Student: The target is a cAMP-binding protein from Rhodobacterales, with this sequence: MAVFFNFKAGQTIYKASTMPDGAYIVHSGEVDLVSPGHMHLTTLHAGEIFGEIGQLLDERRTVNAIARTDCILTHVSSAVLTQKMEKVDPAIKGIIRALATRLTEANSTNEKIWSELQMYKSLT

The starting minibinder is: GKYRLVLIIPNPENGTISLFIFDDLDVDPETALETAKKLGLKAVILPEGASPGALDEDDYDYEEYLPEADPEAYDPEAEKKRDQAVLNKFFAAL

Backbone model:
Amino acid sequence: MAVFFNFKAGQTIYKASTMPDGAYIVHSGEVDLVSPGHMHLTTLHAGEIFGEIGQLLDERRTVNAIARTDCILTHVSSAVLTQKMEKVDPAIKGIIRALATRLTEANSTNEKIWSELQMYKSLT
Amino acid sequence: GKYRLVLIIPNPENGTISLFIFDDLDVDPETALETAKKLGLKAVILPEGASPGALDEDDYDYEEYLPEADPEAYDPEAEKKRDQAVLNKFFAAL
Repeated sequence: MAVFFNFKAGQTIYKASTMPDGAYIVHSGEVDLVSPGHMHLTTLHAGEIFGEIGQLLDERRTVNAIARTDCILTHVSSAVLTQKMEKVDPAIKGIIRALATRLTEANSTNEKIWSELQMYKSLT
Repeated sequence: GKYRLVLIIPNPENGTISLFIFDDLDVDPETALETAKKLGLKAVILPEGASPGALDEDDYDYEEYLPEADPEAYDPEAEKKRDQAVLNKFFAAL
């Protein structure tokens, strides 16, 4: 059985600071990941997954997910993600968690730098 | 305040479910839920900004409600027309 989540272009899929409820896969259309300060981070296309980092780290969403076009998504529940991670070799699980942590830290650093650049632009 | 309305529209011909998410409705959530109930639609209320993946699996029982899924039977144009008719009825009844 397949469940399709329909979003219109410009509609928020989820906001930063909300608790994760699993991850999404783009079935069709495009999704933008945007920082809380409105810095564009990436555009996702059909077949790509997003929202998995906060779920893996059991942390709040760190970015906004916004439909760039009309899009249809499918969902991977928290239970399914947890179950799949239980089957992963512990050494590999540790590597995945370390990479997820580094990506989150890199995004925070980039947001800080981006915010400083926007302040300089507003002064000119 | 602000909330998200999720309408759950089954497509029994291909064993799929379409979820539609609406923000910024002017009616209170109880009125939205009552309107959906009058039309035989399943609806769920979420907090503003919450992703719809937080829905309880019991909110839609797709194994008993829908036939066995066939991905090759998925027809997005027919599904779109059917879904739009349901949405039109819902918003006319608000």

Tutor: All structures and outcomes here are model predictions, untested by experiment.

Student: What does Ala50Phe + Ser51Thr + Tyr62Glu do to the binder?

Tutor: It brings a large predicted loss, with no reliable binding pose. In the parent, loop residue Ser51 hydrogen-bonds to target Asp21 and Tyr24, and Tyr62 rests against target Met1. Added bulk or a lost aromatic contact could be responsible.

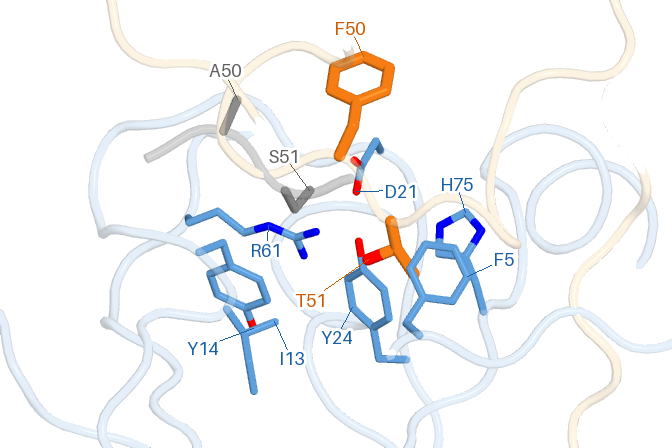
Ser51Thr and Ala50Phe overlaid on the parent pose near target Asp21 and Tyr24, with old side chains gray, new ones orange and target residues blue. Throughout, dashed lines are the polar contacts of just the one model drawn; only those that persist from model to model count as bonds in the text.

Student: And Gly49Asp?

Tutor: Predicted affinity rises, making this the parent. The loop glycine grazes target Lys15, while aspartate brushes both Lys15 and Thr18. Charge attraction may help, although no salt bridge appears.

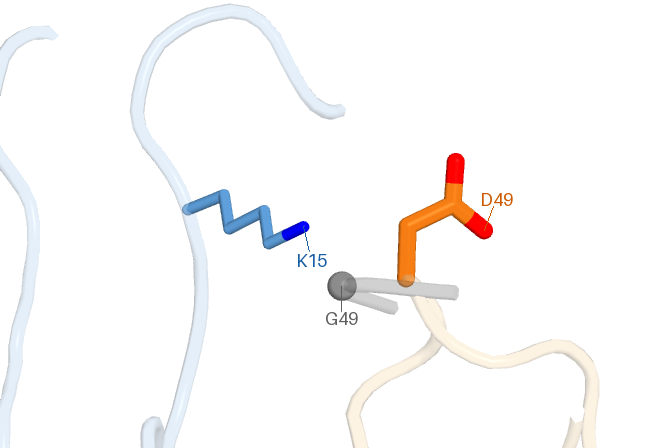
Gly49Asp beside target Lys15.

Student: What about Arg4Ser + Ile21Arg?

Tutor: The design is far less likely to bind, by the model. Arg4, in the binder's first strand, hydrogen-bonds to the backbone of target Thr12, which serine probably cannot reach. Ile21, in the second strand, lies against target Phe5 and Phe7, an unpromising place for a charge.

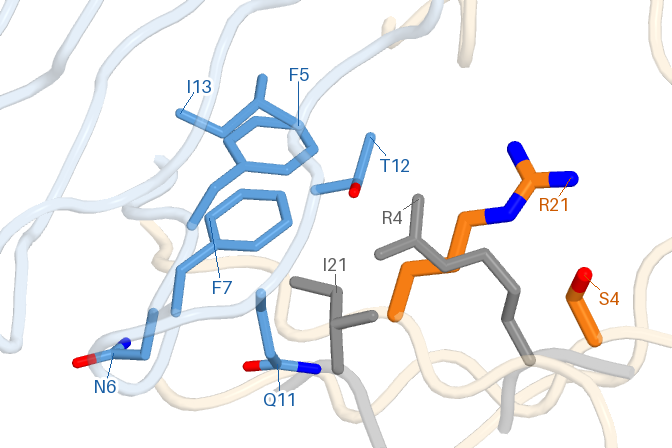
Ile21Arg and Arg4Ser overlaid on the parent pose near target Phe5, Phe7 and Thr12.

Student: How does Asp70Glu fare?

Tutor: It is computed to be strongly unfavorable, leaving no dependable pose. This binder loop residue has no lasting target contact in the parent, so the contacts don't explain the loss.

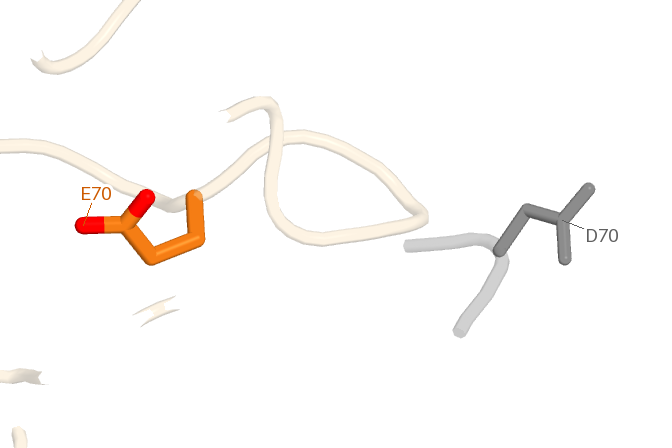
Asp70Glu overlaid on the parent pose, with no target residue close enough to draw.

Student: And Glu48Pro + Ala54Glu + Asp61Gly?

Tutor: Predicted affinity falls steeply. Of these loop residues, only Ala54 has a steady contact, a backbone hydrogen bond to target Asp21. Proline restricts a backbone and glycine loosens it, so the loop may change shape, but no single change is isolated.

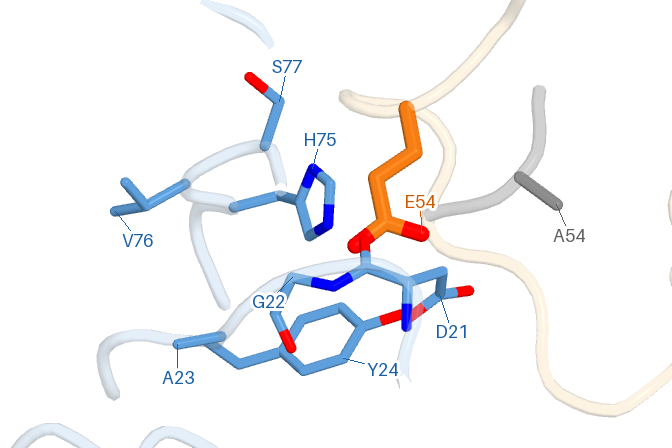
Ala54Glu overlaid on the parent pose near target Asp21 and Tyr24.

Student: What happens with Asp23Glu + Asp49Trp?

Tutor: That is a large predicted loss. Binder Asp23, just past the second strand, hydrogen-bonds to target Gln11, and a longer side chain might misalign that bond. Tryptophan also replaces the negative charge near target Lys15 with a bulky ring.

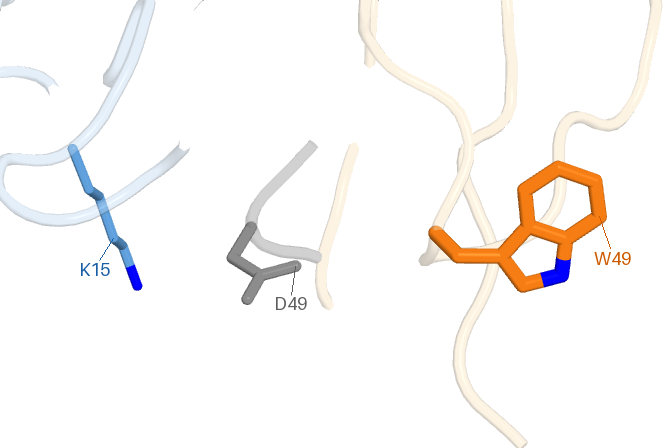
Asp49Trp overlaid on the parent pose beside target Lys15.

Student: And Ala54Glu + Asp83Ser?

Tutor: This is predicted to bind more tightly and becomes the parent. Glu54 keeps the backbone bond to target Asp21 and adds side-chain contact with it, despite their like charges. Position 83, in the second helix, has no steady contact either way. Elsewhere, binder Lys80 gains a salt bridge to target Asp70, and binder Thr16 and Pro71 meet target Ala2. Neither change alone earns the credit, but Glu54 is evidently tolerable, which points suspicion at Glu48Pro or Asp61Gly earlier.

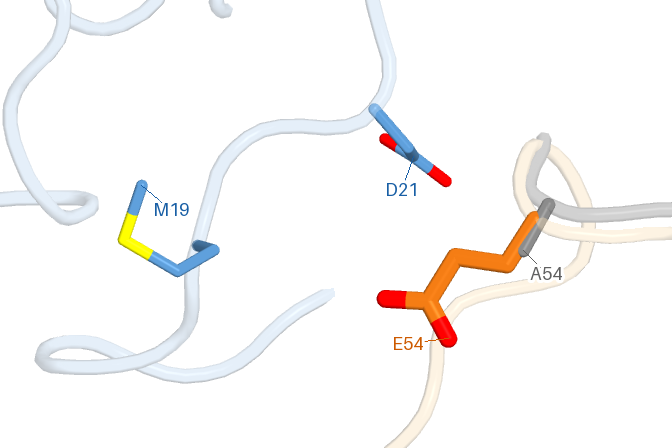
Ala54Glu beside target Met19 and Asp21.

Student: What does Lys81Ala do?

Tutor: Predicted affinity is essentially unchanged, and the parent stays. Neither side chain at this helix position engages the target steadily.

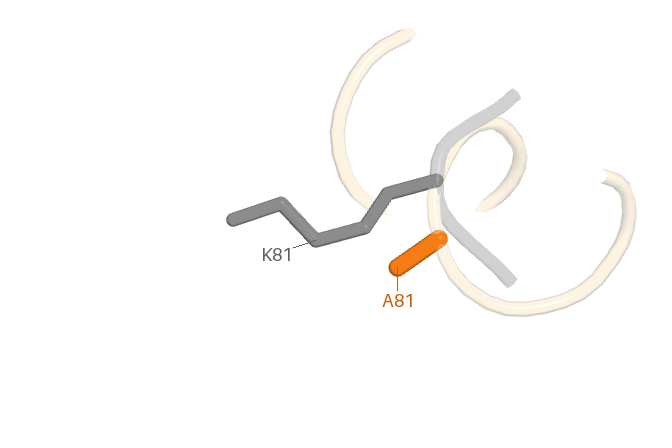
Lys81Ala, with no target residue close enough to draw.

Student: And Ser18Gln + Glu54Leu?

Tutor: The model makes this much less likely to bind. Ser18, in the second strand, only skims target Phe4 and Asn6, and glutamine might crowd them. Leucine puts a branched, greasy group beside target Asp21, where alanine and glutamate are both accommodated.

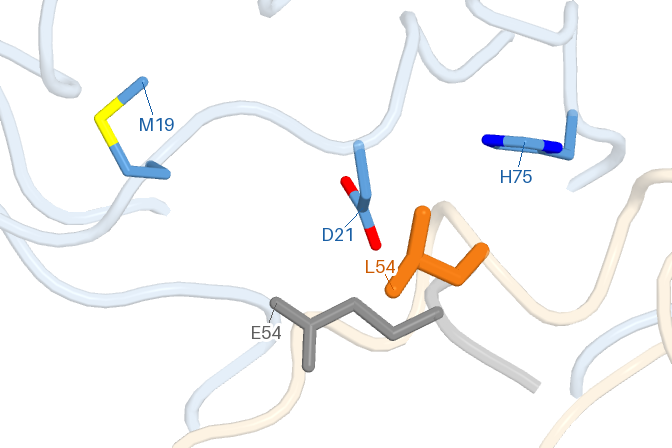
Glu54Leu overlaid on the parent pose near target Met19, Asp21 and His75.

Student: How about Leu19Glu + Ile21Leu + Glu63His?

Tutor: The combination is computed to be highly unfavorable. Leu19 pairs its backbone with target Phe4 and Asn6, extending a sheet, while its side chain covers Val3 and Phe5. Burying glutamate there is probably costly. The other changes alter contacts with target Phe7 and Met1, respectively, and may contribute.

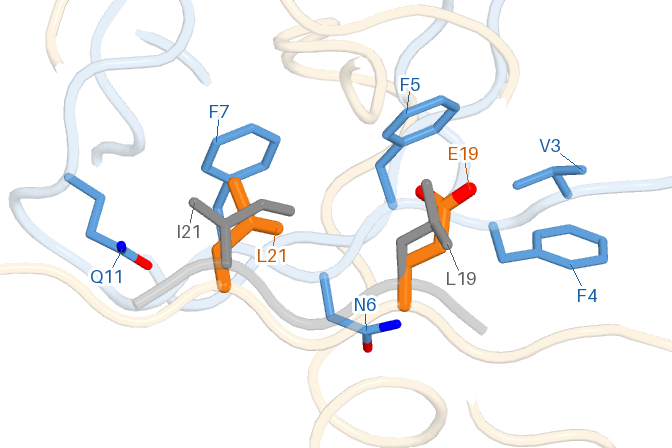
Leu19Glu and Ile21Leu overlaid on the parent pose along target Val3 to Phe7.

Student: And Arg4Glu + Ile21Leu + Tyr74Leu?

Tutor: Predicted affinity drops sharply, with no credible pose. Glutamate cannot donate arginine's hydrogen bond to target Thr12. Loop residue Tyr74 gives up the ring that lies against target Phe4, His27 and Ile72. Ile21Leu recurs, but again in company, so its own effect is unknown.

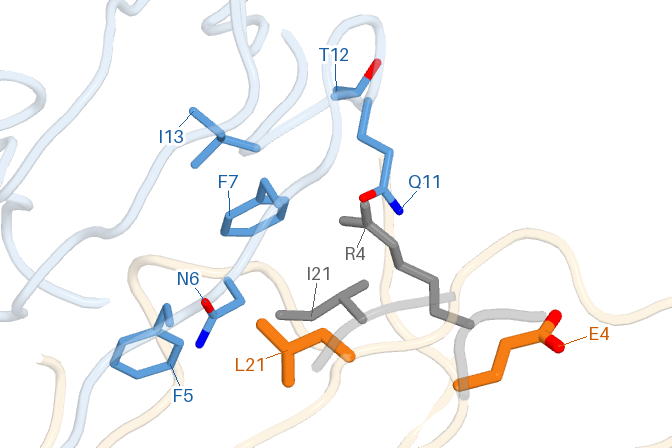
Ile21Leu and Arg4Glu overlaid on the parent pose near target Phe7 and Thr12.

Student: What about Ile17Gly + Lys80His?

Tutor: This is predicted to bind more weakly. Gly17 retains the strand's backbone bonds to target Ala2 and Phe4, but loses isoleucine's contacts with Met1 and Val3. His80 drops the salt bridge to target Asp70, and binder Ile21 loses its backbone pairing with target Asn6. Side chains seem to matter even where backbone bonds persist.

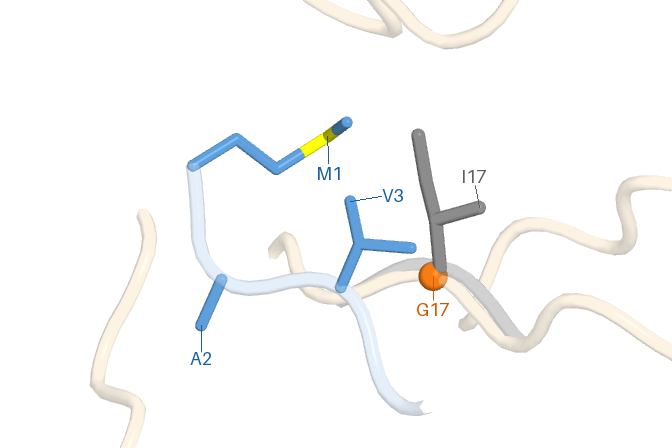
Ile17Gly beside target Met1, Ala2 and Val3.

Student: And Ser51Tyr + Tyr74Asn + Pro76Asp?

Tutor: A large predicted loss follows. Tyrosine may be too big for Ser51's place by target Asp21, and asparagine offers little of Tyr74's surface against target Phe4. Aspartate adds charge in the second helix, where Pro76 lightly touches target His27 and Ile72.

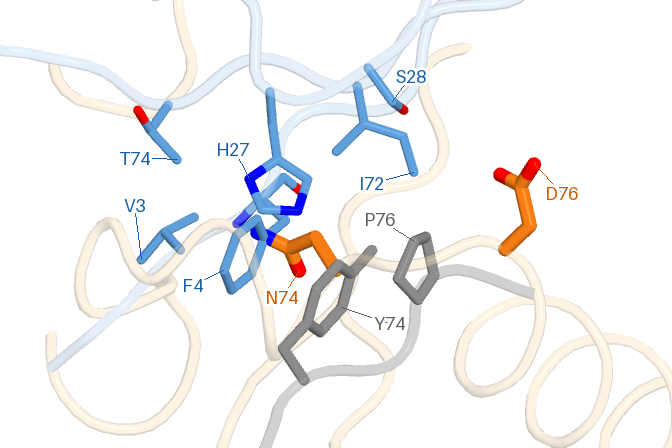
Tyr74Asn and Pro76Asp overlaid on the parent pose near target Phe4, His27 and Ile72.

Student: What does Ser18Leu + Ile21Asn do?

Tutor: It is predicted to bind far more weakly. Position 18 grows beside target Phe4 and Asn6, while a polar amide replaces the hydrocarbon against target Phe7. Asparagine also suits strands less well than isoleucine, which could disturb the pairing.

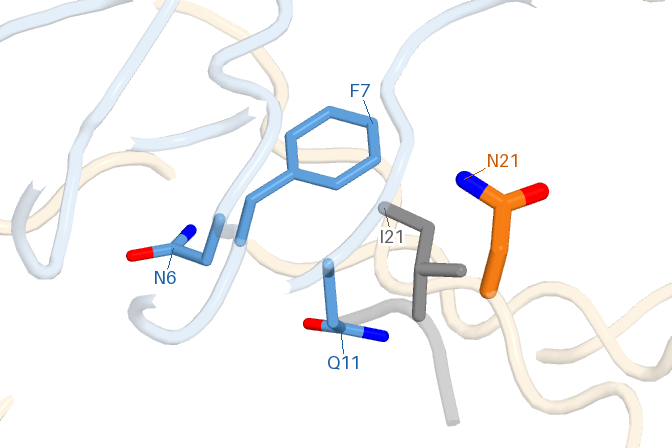
Ile21Asn overlaid on the parent pose near target Asn6, Phe7 and Gln11.

Student: And Phe20Tyr + Asn88Glu + Lys89Arg?

Tutor: That gives a predicted gain and a new parent. Tyr20, in the second strand, lies against target Asn6 as phenylalanine does, and helix positions 88 and 89 have no steady contacts before or after. Binder Ala69 picks up target Met1, while the Thr16, Ile17 and Asp49 contacts with target Ala2, Val3 and Lys15, respectively, disappear. These shifts don't clearly explain the gain.

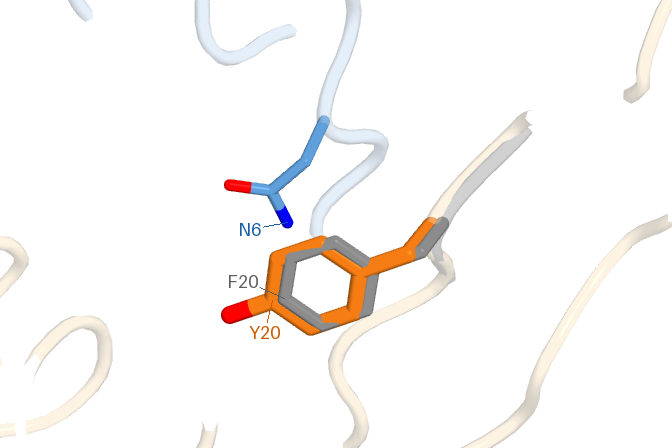
Phe20Tyr beside target Asn6.

Student: How about Ala69Arg + Pro71Val + Pro76Leu?

Tutor: Predicted affinity falls. In the loop, Arg69 loses target Met1, and Val71 trades target Ala2 for Phe4 and Thr74. Leu76 adds target Phe4 and Ile72 to its His27 contact. However, binder Ser51 loses its bond to target Tyr24, and binder Tyr60 leaves Met1. Replacing two prolines may shift the binder, offsetting the new contacts.

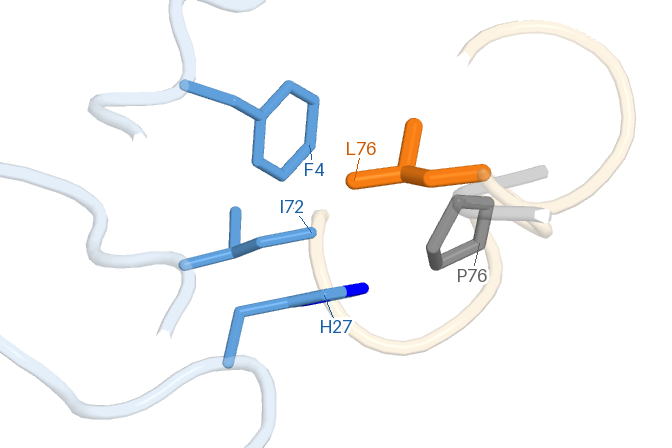
Pro76Leu beside target Phe4, His27 and Ile72.

Student: Which design is best overall?

Tutor: The one carrying Phe20Tyr + Gly49Asp + Ala54Glu + Asp83Ser + Asn88Glu + Lys89Arg, a large predicted gain over the start: GKYRLVLIIPNPENGTISLYIFDDLDVDPETALETAKKLGLKAVILPEDASPGELDEDDYDYEEYLPEADPEAYDPEAEKKRSQAVLERFFAAL

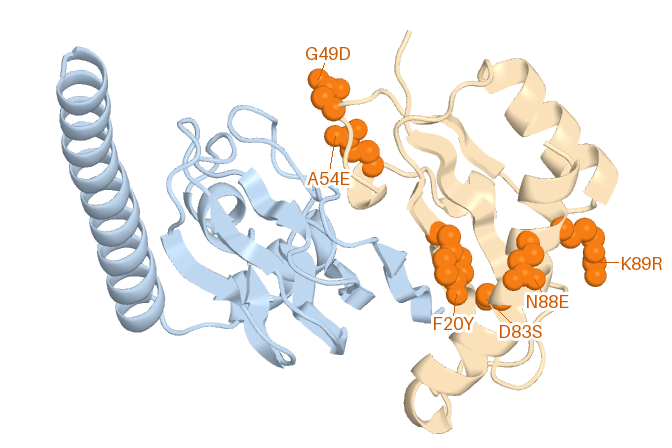
The whole final complex, target pale blue and binder pale orange, with side chains that differ from the start as orange spheres.

Student: So what does this target want from a binder?

Tutor: The predictions favor a strand that pairs with target Ala2, Phe4 and Asn6. Binder Ile17, Leu19 and Ile21 supply hydrophobic side chains against target Met1, Val3, Phe5 and Phe7, with an aromatic residue at binder position 20 against Asn6. Binder Arg4 and Asp23 add hydrogen bonds to target Thr12 and Gln11.

They also favor keeping binder Ser51 and Gly53 small beside target Asp21 and Tyr24, Pro52 against target Phe5 and Phe7, and Tyr74 against target Phe4 and His27. Aspartate is preferred to glycine at binder position 49, and glutamate is accommodated at 54.

They discourage polar or charged replacements on the strand's hydrophobic face, extra bulk at binder positions 18 and 51, and replacing Pro71 and Pro76, though these lessons come from combined changes. Binder Asp70 also appears worth keeping, since glutamate alone brings a large predicted loss there.